# Fitting a nanobody to a Rickettsia tellurite resistance-like protein

The nanobody in this study covered a stretch of β-strands on a tellurite resistance-like protein from *Rickettsia*, a surface of aromatic and aliphatic side chains interspersed with charged and polar ones. All structures were predicted, and each substitution was judged by computed interface quality rather than by experiment.

Target sequence: MNFKELFDGVWAQATLLHVPYNETINVYKKIHAALKTEGLFYTSYKYGSDIMQVNDRDFYNMNEDTIMPYFDGLFDIIKIWTEEDSRSKVAPSKDGLWLNFIVKKK

Starting nanobody: QLQLVESGGGLVQAGGSLRLSCTASGSSNFMGWFRQGPGKEREFVASIFVDDGLTYYVDSVKGRFTISRDNAKNTLYLQMNSLKSEDTAVYYCAAFQIRGGALTDHWGKGTRVTVSS

The predicted pose of the binder on its target:
């Protein structure tokens, strides 16, 4: 997985959608520990609740309901939104959407 | 491709005020101000979400600086009050576009603020 610090520990971005569901909470705990107080964290998933395989990579999809337990106790949600996945025909999610989060360290 | 143009820097005495502006040529999700003082690395100052106006400040400027945005003009502001010599820096406007699950960053050329004692 990739972690990118953007704003001197105030912002971070990581690619988490390839992380298996059973490992995801531990990755969020590591990100939480790495952020400064008041730190913000951006991530995204393909919208859904299923596991997809594209080009021999697994995508662990999330929706608003399935993601909330991973944030509980670690992050406050600052912004959540979806956007159309322009490449849904090539790397589809079932709804053709990205799910985006910006969260703040508790 | 997103263009950011800062203005409003200058020379000001300690305790004084300045207002910085940054005009963006297009939309973004998140904007902020960074600064680089003499011999220092670039550091975060303040940020604002374009959609809802949520703000965050580094501790050293809380209560003295106010970030704001005019959405109709695509213009970001930093009101700097009670300026101190340690606020001397080149101030950079930054914007982040989030599309298709990816974030891209854009930076202005900067505007110089000098605080004399």

Numbering runs sequentially along each chain and follows no antibody scheme. In the starting model, the binder's third complementarity-determining region (CDR3) lay against target Trp11, Tyr42 and Trp81, while CDR2 met target Ile78 and Lys79. Each mutant was compared with the parent sequence, the best design up to that point.

## CDR3 and the flank of CDR2

The CDR3 substitution G101Y ranked lower than the parent sequence. The backbone of binder Gly101 had hydrogen-bonded to target Ser44, whereas the mutant could not be placed reliably. A backbone lying so close to a strand may leave little room for a ring.

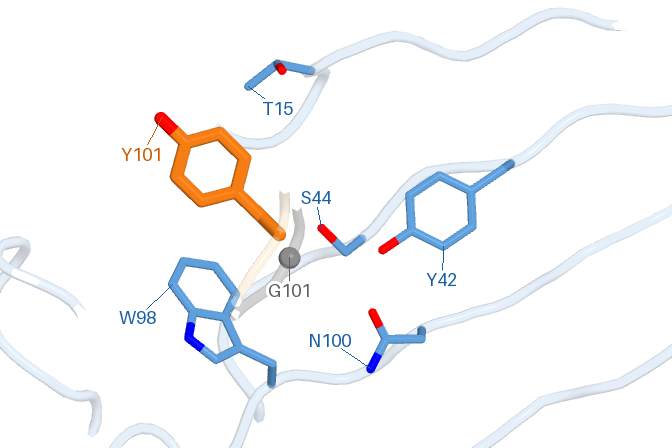
G101Y is shown with the old residue in gray, the new one in orange, and target Thr15, Tyr42, Ser44, Trp98 and Asn100 in blue. In every panel, a dashed line is a polar contact in that particular model; some don't hold up in repeat predictions, and the text doesn't count them.

T104S, further along CDR3, left the ranking essentially unchanged and was not kept. Neither threonine nor serine touched the target consistently. Elsewhere, contacts with target Lys36 and Lys104 appeared and one with Val10 disappeared.

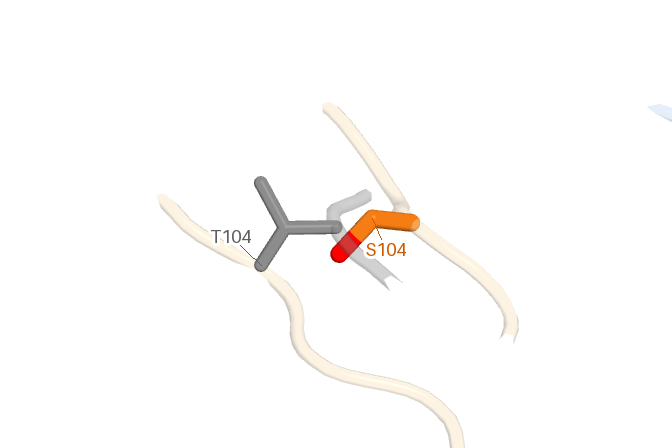
T104S is shown with no target residue near enough to draw.

Y56K, on the flank of CDR2, also ranked about level and was set aside. The tyrosine had grazed target Glu38, while the lysine lay against target Ile78, presumably through its methylene groups. It formed no salt bridge, and binder Phe44 lost contact with target Val10.

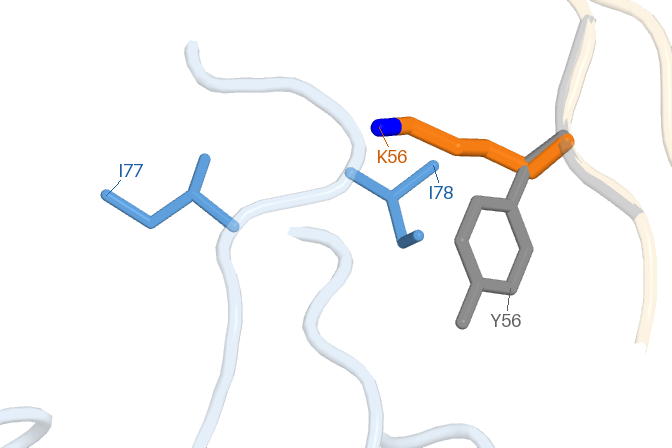
Y56K is shown beside target Ile77 and Ile78, with the old binder superimposed on the new pose.

The CDR3 mutant L103M ranked higher and became the parent sequence. Methionine kept leucine's packing against target Leu6 and Tyr42 and its backbone hydrogen bond to Gln13, but leaned on Gln13 in place of Trp11. Its flexible, unbranched chain may fit this partly polar patch better. The effects spread: binder Tyr56 met target Lys104 and binder Asp105 paired with target Lys4, while binder Gly100 lost a backbone hydrogen bond to target Trp98.

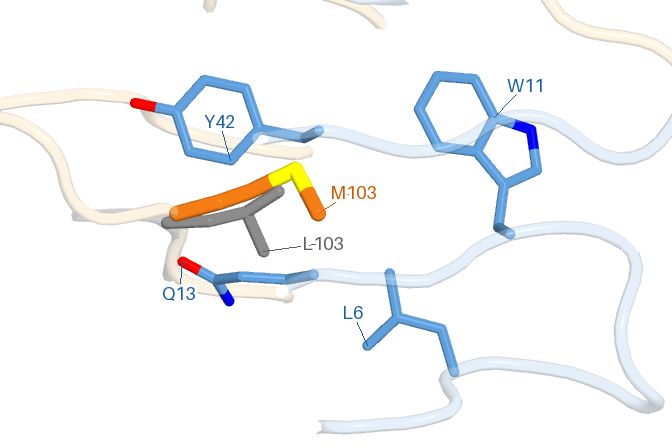
L103M is shown among target Leu6, Trp11, Gln13 and Tyr42.

With G101W, the design ranked far lower. The binder glycine had been making backbone hydrogen bonds to target Tyr42 and Ser44, and tryptophan left the binding arrangement uncertain. As with tyrosine, crowding was the likely cause.

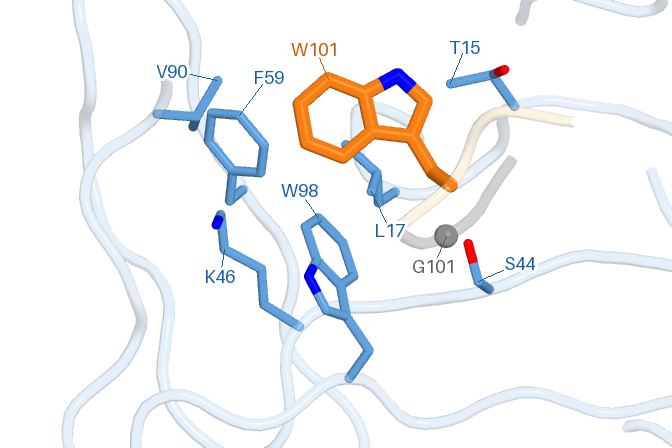
G101W is shown with target Thr15, Leu17, Ser44, Lys46, Phe59, Val90 and Trp98.

L54Y in CDR2 made no appreciable difference, so leucine stayed. Tyrosine rested on target Ile78, where leucine had only brushed Ile78 and Lys79, and binder Tyr56 and Asp105 gained contacts too. Added contact alone did not ensure a higher rank.

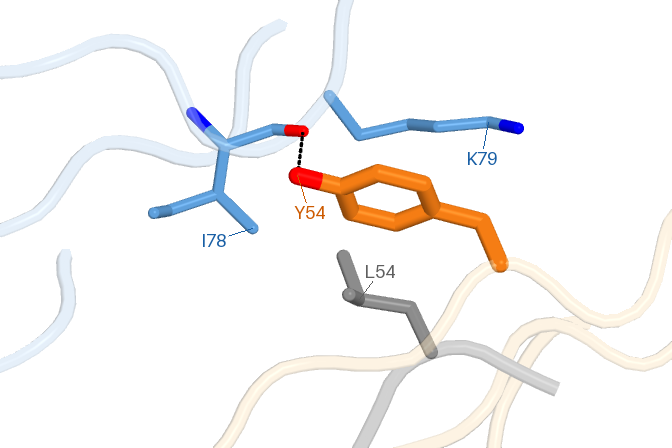
L54Y is shown next to target Ile78 and Lys79.

## The surface around target Tyr42 and Lys79

The CDR2 double mutant F49R/D51N ranked far below the parent sequence. Binder Phe49 had packed against target Lys79 and Ile102, and binder Asp51 had formed a salt bridge with that lysine. The mutant gave no trustworthy placement. Losing an aromatic ring and making the loop more positive beside a lysine could both be costly, but this pair did not separate the substitutions.

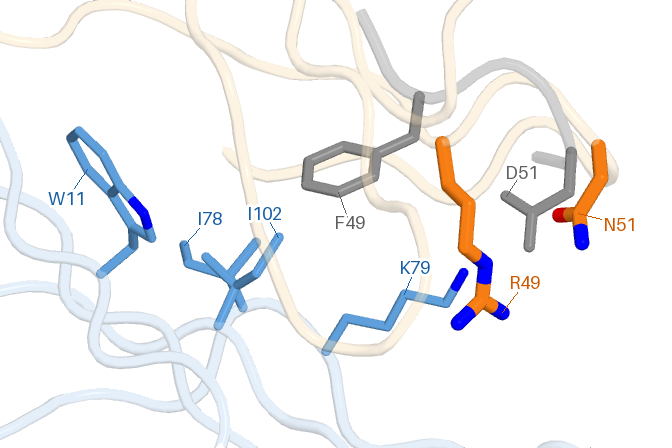
F49R/D51N is shown with target Trp11, Ile78, Lys79 and Ile102.

A102E ranked on a par with the parent sequence and was not adopted. Alanine and glutamate alike made only glancing contact with target Gln13 and Tyr42, suggesting that this CDR3 side chain faced mostly solvent.

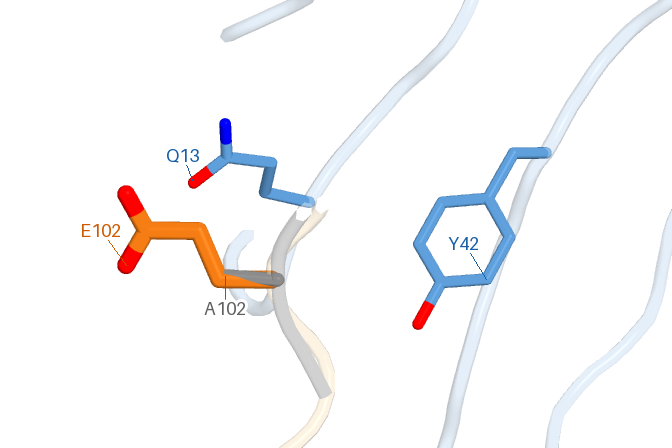
A102E is shown near target Gln13 and Tyr42.

I98D, also in CDR3, ranked much lower. Isoleucine had nestled against target Tyr42 and Trp81, but with aspartate the model found no dependable fit. A carboxylate is costly to strip of water, and these rings probably offered little in return.

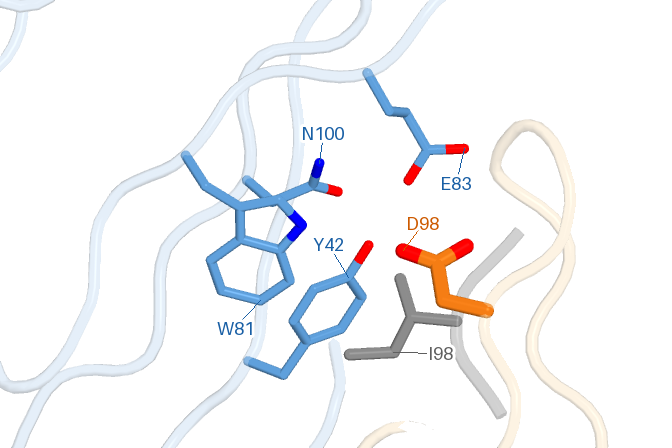
I98D is shown with target Tyr42, Trp81, Glu83 and Asn100, with the mutant superimposed on the earlier design's pose.

I98L ranked lower as well, though less severely. Leucine retained both aromatic partners and added target Ile102, so the contacts did not explain the decline. Isoleucine's β-branched shape may matter in addition to its hydrophobicity.

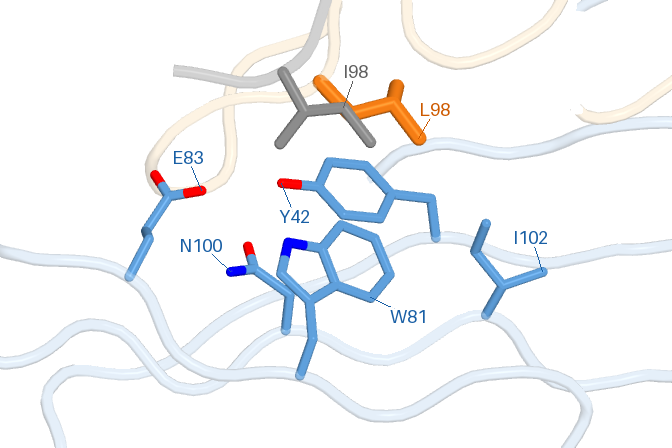
I98L is shown among target Tyr42, Trp81, Glu83, Asn100 and Ile102.

Near the end of CDR3, D105V lowered the ranking. A salt bridge to target Lys4 gave way to packing against target Phe7, and the nonpolar contact apparently failed to replace the charge pair.

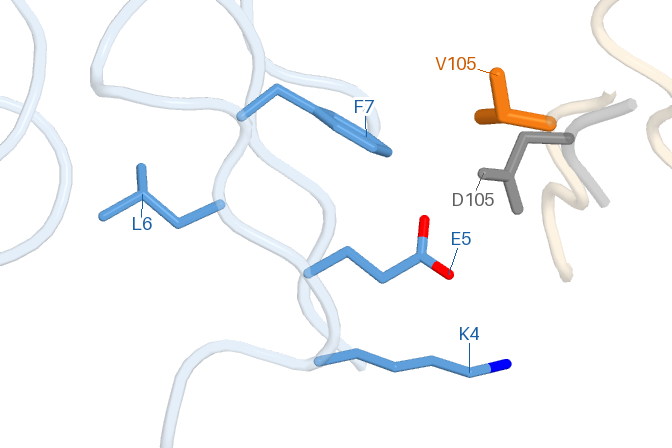
D105V is shown alongside target Lys4, Glu5, Leu6 and Phe7.

The mutant D52W ranked far lower. Binder Asp52, like its CDR2 neighbour, had formed a salt bridge with target Lys79, and the tryptophan complex could not be modelled with confidence. Lost charge, added bulk or both may have been responsible.

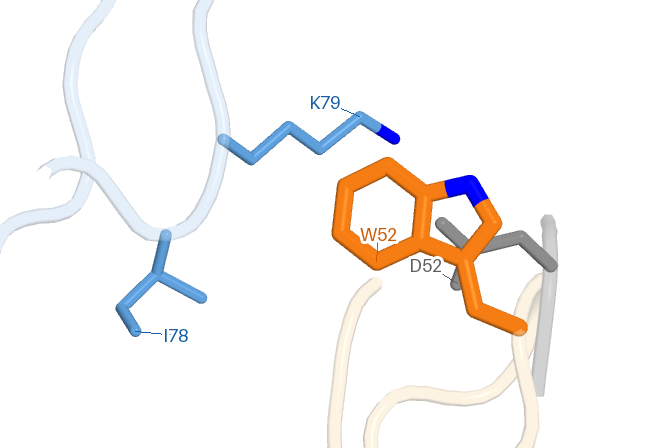
D52W is shown beside target Ile78 and Lys79.

## The base of CDR2 and the tip of CDR3

S47L, at the base of CDR2, ranked higher and joined L103M in the parent sequence. Serine had scarcely reached target Trp11, whereas leucine packed against target Leu40, plausibly filling a space over the hydrophobic strands. Binder Tyr56 also gained a hydrogen bond to target Lys104.

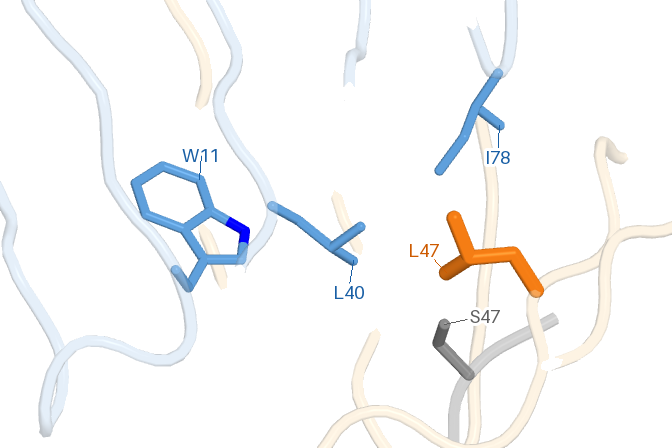
S47L is shown with target Trp11, Leu40 and Ile78.

Y56N/G100N raised the ranking again, and both substitutions were carried forward. Binder Asn56 kept the contact with target Ile78 and the hydrogen bond to Lys104, though it no longer packed against that lysine. In CDR3, Gly100 had only skimmed target Arg87 and Trp98. The new asparagine lay against both and against target Asp85, and hydrogen-bonded to the backbone and side chain of target Ser86, as suits an amide beside a polar loop. The backbones of binder Tyr57 and Asp59 also gained hydrogen bonds to target Lys104 and Glu38, respectively. Neither substitution was tested alone, so neither could be given the credit.

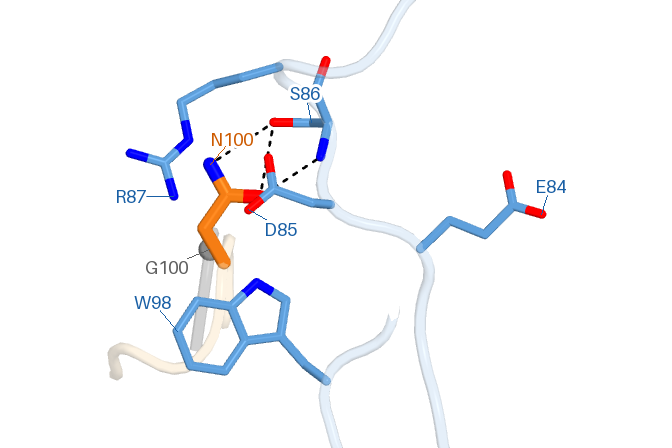
G100N is shown with target Glu84, Asp85, Ser86, Arg87 and Trp98.

N56Q/G101M ranked far below this new parent sequence. Glutamine still touched target Ile78 but lost the hydrogen bond to Lys104, and the backbone bonds from binder Tyr57 and Asp59 vanished. Methionine packed against target Leu17 and Trp98, without glycine's bonds to Tyr42 and Ser44. The result agreed with a need for glycine at binder position 101, although either substitution could have contributed.

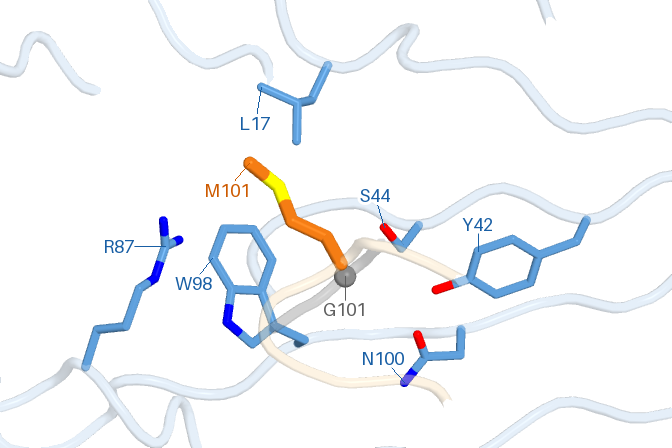
G101M is shown among target Leu17, Tyr42, Ser44, Arg87, Trp98 and Asn100.

D51L left the rank about where it was and was not retained. The salt bridge to target Lys79 disappeared, and leucine found no lasting partner. Binder Asp51 thus seemed dispensable, perhaps because Asp52 could pair with the same lysine.

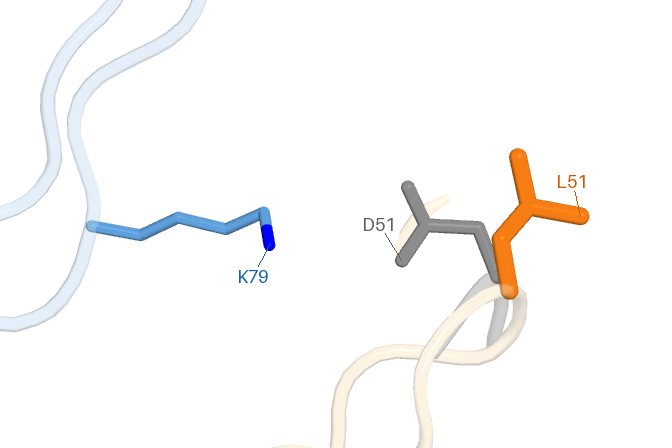
D51L is shown near target Lys79.

For N56R/M103D, the ranking was much lower. Arginine packed against target Ile78 and bonded to its backbone, but the bonds from binder positions 56 and 57 to target Lys104 were lost. Aspartate still touched target Gln13 and Tyr42, but lacked methionine's backbone bond to Gln13 and replaced its packing on Trp11 with a hydrogen bond. Charge on an aromatic patch and arginine near a lysine were both plausible liabilities.

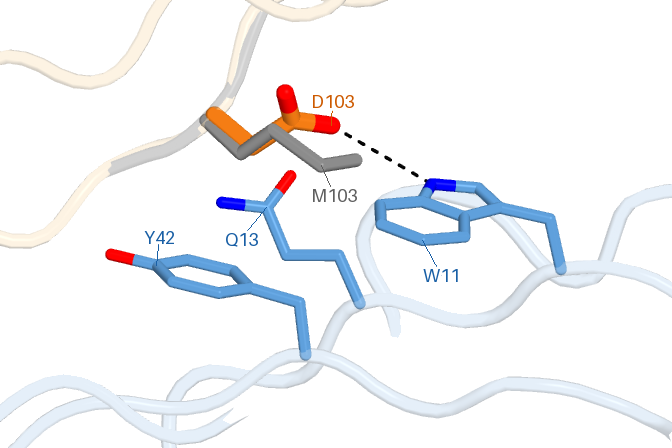
M103D is shown with target Trp11, Gln13 and Tyr42.

## The interface as a whole

The best design, S47L/Y56N/G100N/L103M, ranked far higher than the starting nanobody, and its interface was predicted with confidence.

Final sequence: QLQLVESGGGLVQAGGSLRLSCTASGSSNFMGWFRQGPGKEREFVALIFVDDGLTNYVDSVKGRFTISRDNAKNTLYLQMNSLKSEDTAVYYCAAFQIRNGAMTDHWGKGTRVTVSS

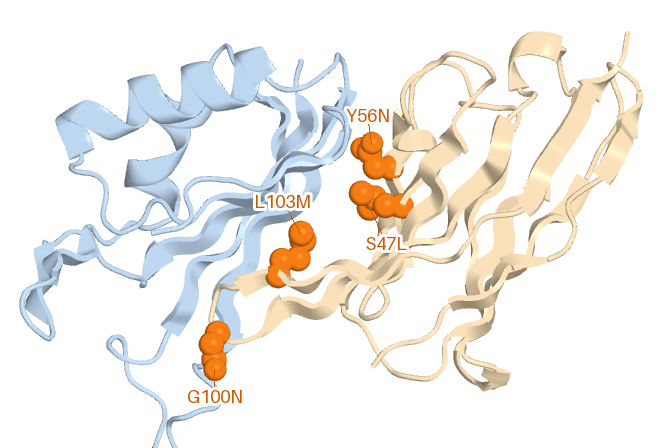
The final complex is shown with the target in pale blue, the binder in pale orange, and side chains that differ from the start as orange spheres.

The predictions favored a hydrophobic centre. Binder Ile98 lay on target Tyr42 and Trp81, and flexible binder Met103 on target Trp11, Gln13 and Tyr42. Binder Phe30 and Phe96, neither of them varied, also covered target Trp11. Binder Phe49 spanned target Ile78, Lys79, Trp81 and Ile102, and binder Leu47 likewise met Ile78 in the final model.

Around this centre, the models preferred short polar side chains: binder Asp52 opposite target Lys79 and, as a pair, binder Asn56 and Asn100 at target Lys104 and the Asp85–Arg87 loop. Binder Gly101 supplied backbone bonds to target Tyr42 and Ser44. Aspartate outranked valine at binder position 105, although in the final model it lacked its salt bridge and sat near the like-charged target Glu5.

Binder positions 51, 54, 102 and 104 tolerated the single substitutions tried. The predictions argued against bulky residues at binder position 101, aspartate or even leucine at 98, and tryptophan at 52, and against the combinations that put new charges at 49 or at 56 and 103.